# Two helices on the Prp protease: a design review

Target, ribosomal processing cysteine protease Prp from a Tissierellia bacterium: MIKVVFEQEDDYILAFSSKGHAGLAAEGEDIVCAAVSALLFSVVNTLDHYRAMIDLRMSDKGYLRCEIKEGHRDKEIQAILQVAKVGIDSIVQEYSQYISVVVIDRRIMSC

Starting binder, a 64-residue minibinder: SRRKRLIKFNKRIKSELQRQLRRVEERGGSERDRRLLQVALQVAKNSLAFTIAQEEEEEEEEEQ

The two are predicted to dock like this:
């Protein structure tokens, strides 16, 4: 099962991550995993082009996390992030047995 | 550099997509799977080329 997480604040996306069955050859999931990777890395590459302030973690075991450190509420940055969300939702509609998506609300902690 | 690491991962993704597309074509896999892989492969090819060009431009600027 491929897991994709989007983190939001006030309906603004500020991070996404994906996690597959790293080190495990799950046939049938390979197609979805490859497609999700292509989509999300294309989004990361675009964010990098727009010089978004991102924190990026990637592993050889199929983990990716991209977080916008500053300016995630910028209209252009949100449009790029929405490409990821819409694309993932579309894949889920056709491949729901291989991929799950979760949206987490990050609340401002009172400190 | 982060962009150089991105290029490495994008090359792996492209290679995996090519491998998966060959498997679907050899087995006579579903049209849905073939369409997904074809689109994803084109996305990976374009994104990889774009990112490589950005890295080359940045390296030239740093050398000046």
């Amino acid at each position: 099962m491929i897991k994709v997480v989007f983190e939001q604040e006030d309906d603004y996306i500020l991070a996404f991550s994906s996690k597959g069955h790293a080190g495990l050859a799950a046939e049938g999931e390979d197609i979805v995993c490859a497609a999700v990777s292509a989509l999300l890395f294309s989004v990361v590459n675009t964010l990098d082009h727009y010089r978004a302030m991102i924190d990026l973690r990637m592993s050889d075991k199929g983990y990716l996390r991209c977080e916008i450190k500053e300016g995630h509420r910028d209209k252009e940055i949100q449009a790029i992030l929405q490409v990821a969300k819409v694309g993932i939702d579309s894949i889920v509609q056709e491949y729901s047995q291989y991929i799950s998506v979760v949206v987490i609300d990050r609340r401002i902690m009172s400190c | 550099s982060r962009r150089k690491r991105l290029i490495k991962f994008n090359k792996r993704i492209k290679s995996e997509l090519q491998r998966q597309l060959r498997r679907v074509e050899e087995r006579g896999g579903s049209e849905r799977d073939r369409r997904l892989l074809q689109v994803a492969l084109q996305v990976a090819k374009n994104s990889l080329a774009f990112t490589i060009a950005q890295e080359e431009e940045e390296e030239e600027e740093e050398e000046q």

The structures and binding effects described here were all computed from models; none was measured.

The binder lay across the target with two helices. Helix 1 covered a greasy patch formed by the target's Phe41, Val44, Leu56 and Met58, with the binder's Leu6 at its centre. Around that patch the target was polar or acidic: its Asp48 and Asp60 met Arg2, Arg3 and Arg12 of the binder, and its Asn45 met Asn10. Further along, the target's Asp30, Ile31 and Ala34 faced the end of helix 1, while helix 2 ran from the target's Glu94 and Tyr95 past Ala35 to His49.

## 1. R2I/R32Q

The first candidate changed both helices, with substitutions R2I and R32Q. It ranked lower than the baseline in predicted binding, so the starting design was kept. Arg2 had formed a salt bridge with the target's Asp48 and a hydrogen bond to the backbone of Ile54; Ile2 kept only the packing on Ile54 and Leu56. Gln32 held on to Glu94 and Tyr95. The likeliest weakness was a neutral side chain facing Asp48, though the pair was not separated.

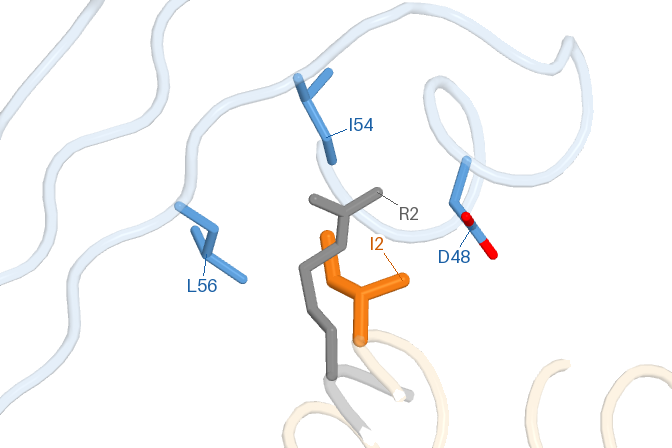
R2I beside the target's Asp48, Ile54 and Leu56, with the old side chain in gray, the new one in orange and the target's residues in blue. Each close-up shows one of several predicted models, with close polar atoms joined by dashes; a bond that most other predictions lack is treated as absent in the text.

## 2. L6W/V24F

Here both substitutions, L6W and V24F, enlarged nonpolar side chains on helix 1. The pair was predicted to be severely damaging, and the baseline was unchanged. Leu6 had filled the patch between the target's Phe41, Val44, Leu56 and Met58, while Val24 had only grazed Ile31. The model could not place this candidate reliably, so there were no new contacts to interpret. Tryptophan may simply have been too large for the patch.

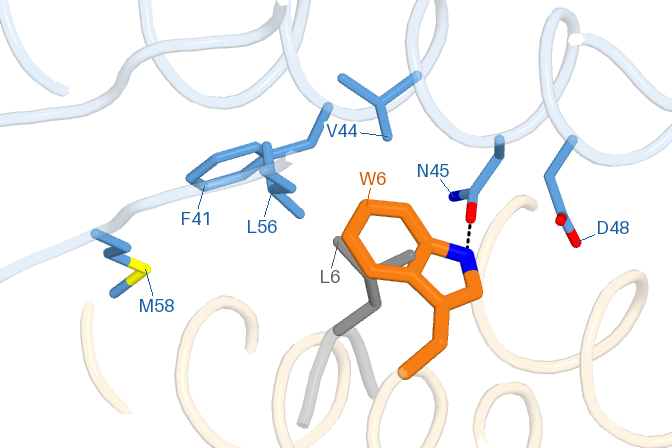
L6W and the target residues around it: Phe41, Val44, Asn45, Asp48, Leu56 and Met58.

## 3. R32E/F50Y

Two helix 2 positions were altered, by R32E and F50Y. This candidate ranked far worse in the predictions and was dropped. Arg32 had made a hydrogen bond to the backbone of the target's Glu94 and packed on Tyr95; Phe50 had packed on His49. Again no dependable pose emerged. A plausible reason is repulsion, since R32E set a negative charge near the target's own Glu94.

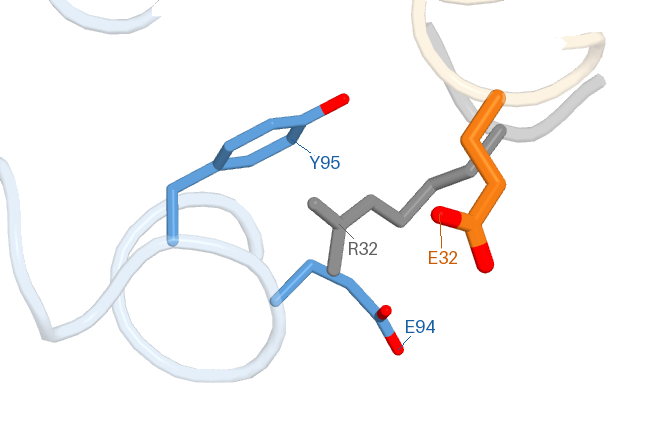
R32E near the target's Glu94 and Tyr95.

## 4. F9K

A single substitution, F9K, replaced an aromatic ring on helix 1 with a charged chain. It was predicted to be advantageous, and it became the new baseline. Phe9 had packed on the target's Phe41, Met58 and Ser59; Lys9 kept the first two. Leu6 lost its contact with Met58, and Arg23 its salt bridge with Asp30. Contacts therefore did not explain the gain, although a charged chain may suit the polar rim of the patch better than a greasy ring.

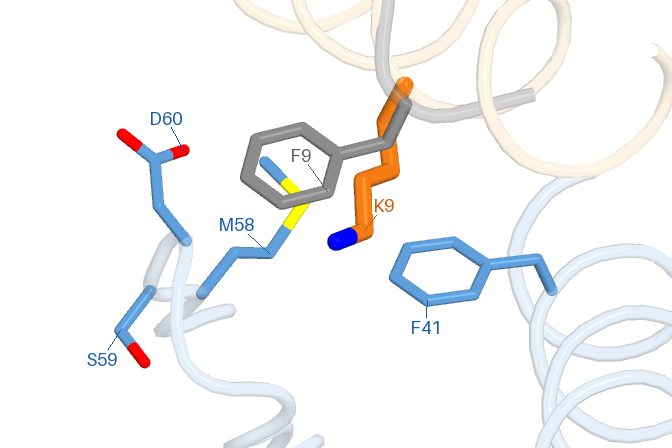
F9K with the target's Phe41, Met58, Ser59 and Asp60.

## 5. L6F/L17F

On helix 1, L6F and L17F each exchanged a leucine for phenylalanine. Together they were predicted to be very harmful; the Lys9 design remained the baseline. Leu6 had been packing on the target's Phe41, Val44, Asp48 and Leu56, and Leu17 on Ala34. With no trustworthy pose, the two effects could not be told apart, but an aromatic ring may have been too bulky at either site.

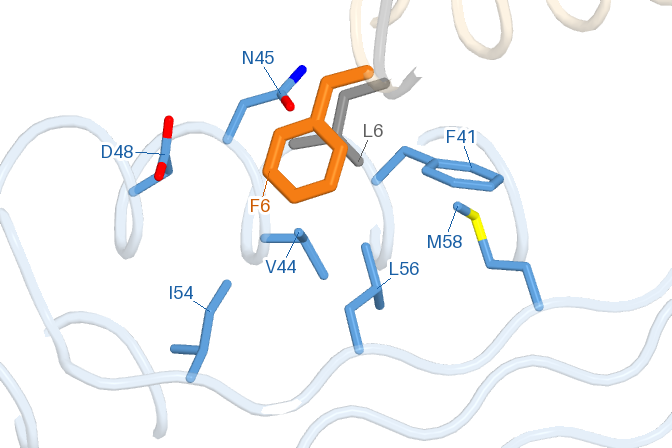
L6F among the target's Phe41, Val44, Asn45, Asp48, Ile54, Leu56 and Met58.

## 6. N10S/K45Q

This candidate paired N10S on helix 1 with K45Q on helix 2. It ranked better than the baseline in predicted binding and replaced it. Ser10 kept the hydrogen bond that Asn10 had made to the target's Asn45, and residue 45 of the binder had no steady contact before or after. The contacts left the improvement unexplained, and neither substitution could be credited alone.

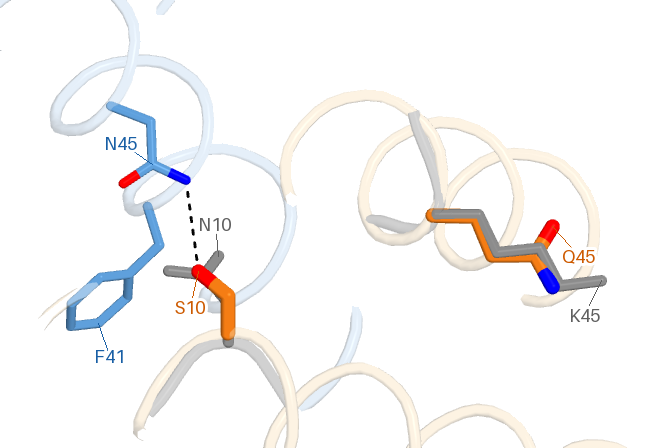
N10S and K45Q, with the target's Phe41 and Asn45.

## 7. F50G

F50G removed a whole side chain from helix 2. The change was predicted to be harmless, leaving the ranking about level, and the baseline was retained. Phe50 had packed on the target's His49; Gly50 touched nothing steadily. That single aromatic contact apparently contributed little to the modelled binding.

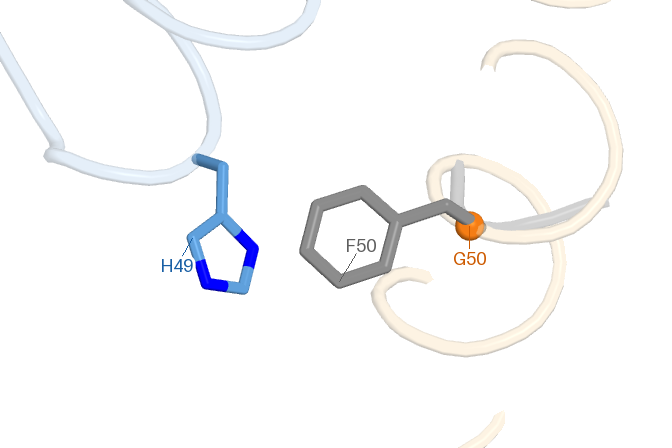
F50G next to the target's His49.

## 8. R27K/R32K/A44I

Three substitutions were combined: R27K, R32K and A44I. As a set they were predicted to be tolerated, with no clear gain, so the baseline stood. Lys27 formed a salt bridge with the target's Glu27, and Ile44 packed on Ala38, which Ala44 had only grazed. Lys32 kept the hydrogen bond to the backbone of Glu94 but lost those to Tyr95. Gains and losses may have offset one another.

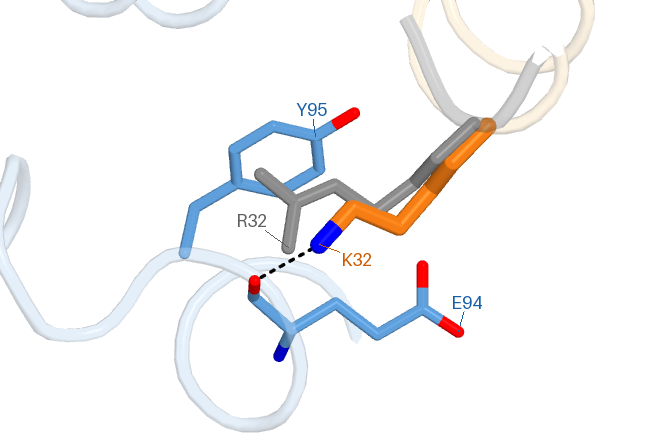
R32K at the target's Glu94 and Tyr95.

## 9. R2Y/R32M/F50I

This time R2Y, R32M and F50I were introduced together. The candidate ranked far lower in predicted binding and was not carried forward. Tyr2 offered the target's Asp48 a hydrogen bond in place of a salt bridge, and lost the bond to the backbone of Ile54. Met32 still packed on Glu94 and Tyr95 but made no hydrogen bonds. Since F50G had been harmless, the loss of Phe50 seemed an unlikely cause; the missing charge and polarity at positions 2 and 32 were likelier ones.

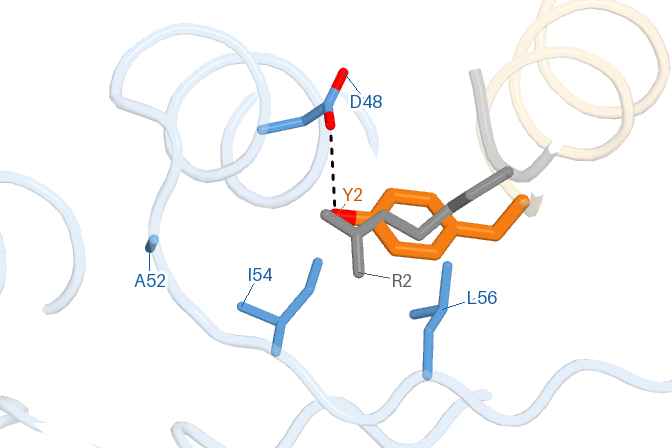
R2Y with the target's Asp48, Ala52, Ile54 and Leu56.

## 10. Q20L/A40S/A44I

The next set joined Q20L on helix 1 to A40S and A44I on helix 2. It was predicted to be helpful and became the baseline. Leu20 packed on the target's Ile31 as well as Asp30, where Gln20 had reached only Asp30. Ser40 kept the contact with Ala35, and Ile44 packed on Ala38. Arg23 also regained its salt bridge with Asp30. Added nonpolar contact is a reasonable explanation, but the three shares were not isolated.

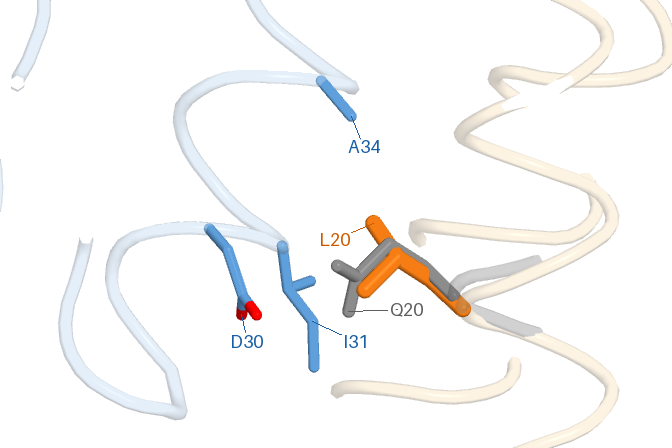
Q20L facing the target's Asp30, Ile31 and Ala34.

## 11. R2Y/L20Q/V43I

R2Y returned, now alongside L20Q and V43I. The combination ranked worse in the predictions, and the baseline held. Tyr2 again gave up the salt bridge with the target's Asp48 and the hydrogen bond to the backbone of Ile54. Gln20 only grazed Asp30 and Ile31, while Ile43 made the same faint contacts as Val43. Lost charge at position 2 and lost greasy surface at position 20 could each have contributed.

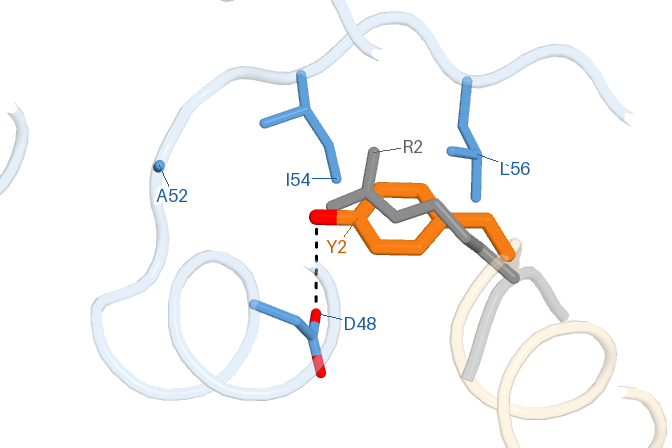
R2Y in its second setting, with the target's Asp48, Ala52, Ile54 and Leu56.

## 12. R5V/K9L/S10L

R5V, K9L and S10L made one stretch of helix 1 more nonpolar. The prediction was strongly unfavorable, and the candidate was set aside. Val5 barely reached the target's Met58. Leu9 packed on Phe41 and Met58, but Leu10 exchanged the hydrogen bond to Asn45 for packing on Phe41. Leu6 meanwhile lost contact with Phe41, Asp48 and Leu56. New contacts from Ser47 and Thr51 to Asn45 did not compensate, perhaps because the larger leucines disturbed the fit of Leu6.

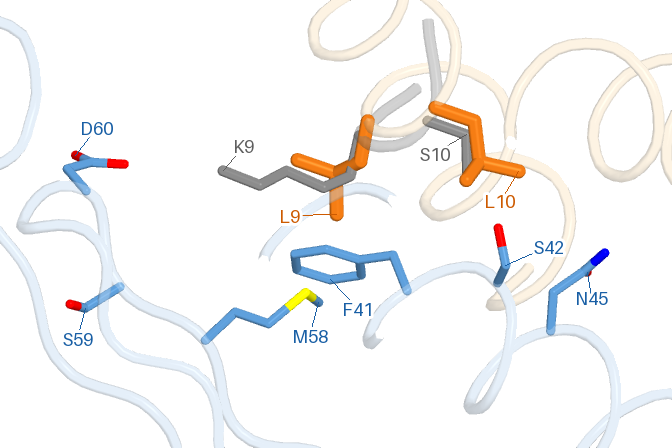
K9L and S10L near the target's Phe41, Ser42, Asn45, Met58, Ser59 and Asp60.

## 13. L20A/R23S/E58N

Three side chains were cut back or neutralized by L20A, R23S and E58N. The result was predicted to be harmful, so nothing was carried forward. Leu20 had packed on the target's Asp30 and Ile31, Arg23 had bridged Glu27 and Asp30, and Glu58 had paired with Arg51. None of the replacements held a steady contact. Lost greasy surface and lost charge were both possible causes.

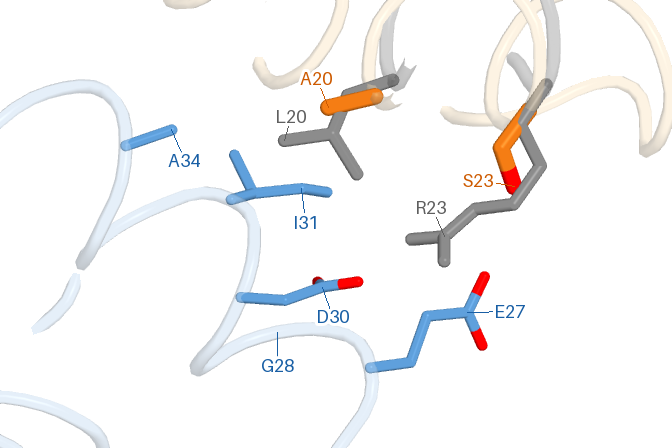
L20A and R23S with the target's Glu27, Gly28, Asp30, Ile31 and Ala34.

## 14. R32I/D33L

At the start of helix 2, R32I and D33L replaced two charged residues with nonpolar ones. The pair ranked lower in predicted binding, and the baseline was kept. Ile32 lost the hydrogen bond to the backbone of the target's Glu94, though its own backbone still bonded to Tyr95. Leu33 packed on Ile31 and Tyr95 but lost Asp33's hydrogen bond to Tyr95. Extra packing apparently did not repay the lost polar contacts.

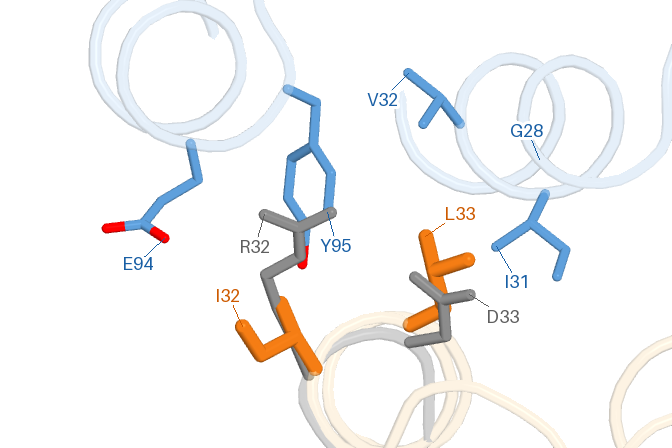
R32I and D33L with the target's Gly28, Ile31, Val32, Glu94 and Tyr95.

## 15. L6A

L6A tested the central leucine by itself. It was predicted to be damaging, and the baseline stayed in place. Leu6 had packed on the target's Phe41, Val44, Asp48, Leu56 and Met58; Ala6 merely grazed Phe41 and Asn45. Alanine was probably too small to fill the patch.

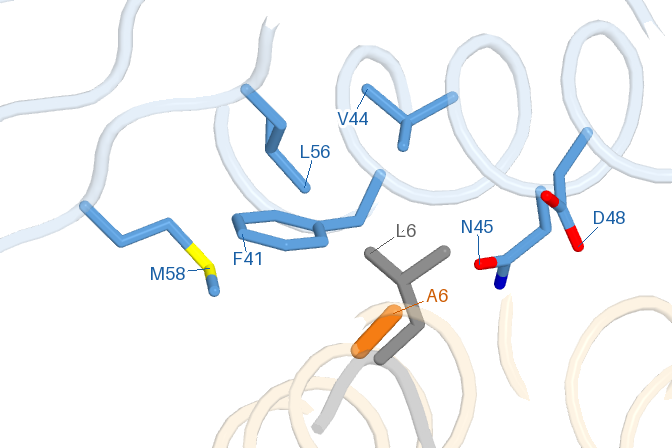
L6A amid the target's Phe41, Val44, Asn45, Asp48, Leu56 and Met58.

## 16. R23Q

R23Q removed one positive charge from helix 1. The substitution was predicted to be tolerated, with the ranking nearly unchanged and the baseline not replaced. Gln23 lost the salt bridges with the target's Glu27 and Asp30, and Leu20 lost its contact with Ile31. Those charge pairs seemingly added little to the modelled binding, which makes R23S a less likely sole cause of the earlier loss with L20A and E58N.

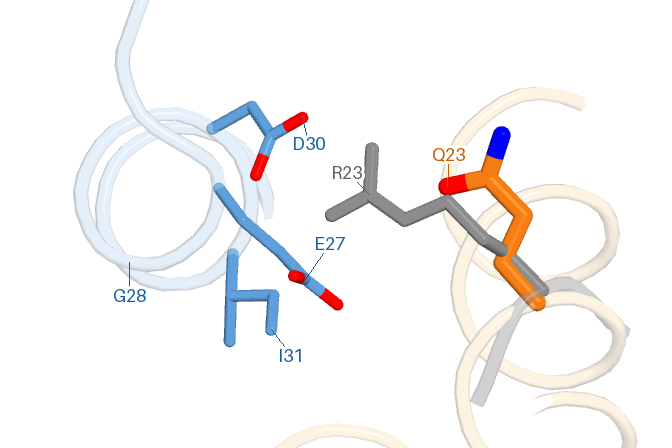
R23Q by the target's Glu27, Gly28, Asp30 and Ile31.

## 17. L6Y/V43P/I44F

The last candidate combined L6Y, V43P and I44F. It ranked worse than the baseline in the predictions and was rejected. Tyr6 kept most of Leu6's contacts but lost the target's Met58. Pro43 packed on Ser42, and Phe44 on Ala38 and Ser42. Arg2 lost its contacts with Ile54 and Leu56. The larger, more polar Tyr6 may have fitted the patch less well, but the blame could not be assigned to one substitution.

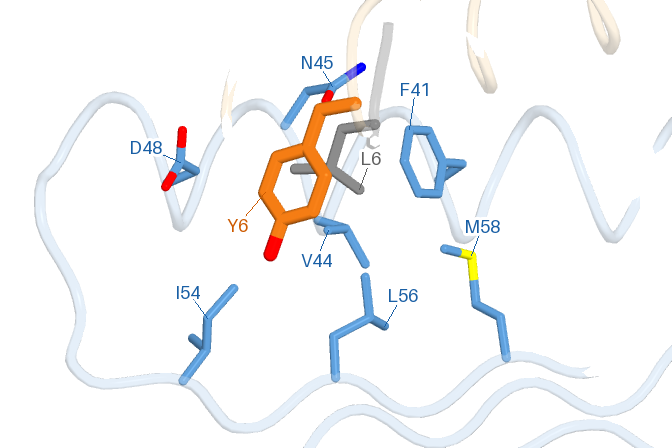
L6Y with the target's Phe41, Val44, Asn45, Asp48, Ile54, Leu56 and Met58.

## The best design

The tenth candidate, Q20L/A40S/A44I built on F9K and N10S/K45Q, finished as the overall best and ranked far better than the starting design in predicted binding.

Final binder: SRRKRLIKKSKRIKSELQRLLRRVEERGGSERDRRLLQVSLQVIQNSLAFTIAQEEEEEEEEEQ

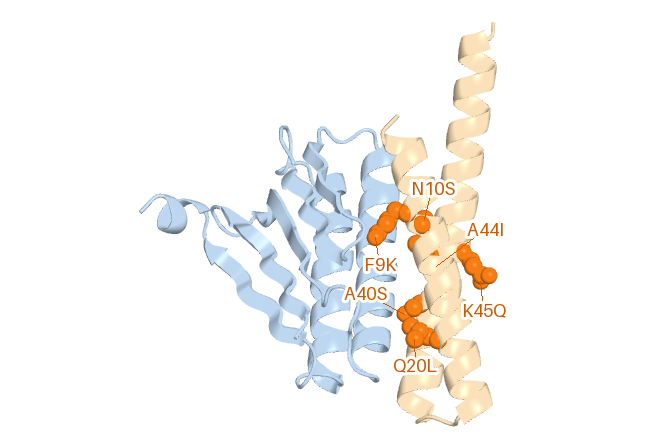
The whole final complex, with the target in pale blue, the binder in pale orange and the side chains that differ from the start as orange spheres.

## What this target wants from a binder

The predictions favor a leucine at binder position 6, filling the patch of Phe41, Val44, Leu56 and Met58. Alanine alone was damaging there, and every candidate with an aromatic residue at that position ranked lower, though always with other changes present.

Around the patch, they favor polarity and positive charge. Arginine at position 2 suits the target's Asp48; isoleucine and tyrosine appeared only in losing combinations. Lysine at position 9 was the one gain isolated to a single substitution. A small polar residue at position 10 can keep the hydrogen bond to Asn45.

At position 32, arginine is the safest choice near Glu94 and Tyr95. Lysine was tolerated in a mixed set, whereas sets with glutamate, methionine, glutamine or isoleucine ranked lower. Asp33 is worth keeping, with less certainty. Leucine at position 20 appears to suit Ile31, again on evidence from combinations.

Positions 23 and 50 leave more freedom, since R23Q and F50G were each harmless alone. The main things to avoid are oversized or undersized side chains at position 6, negative charge near Glu94, and trading the polar rim for more grease.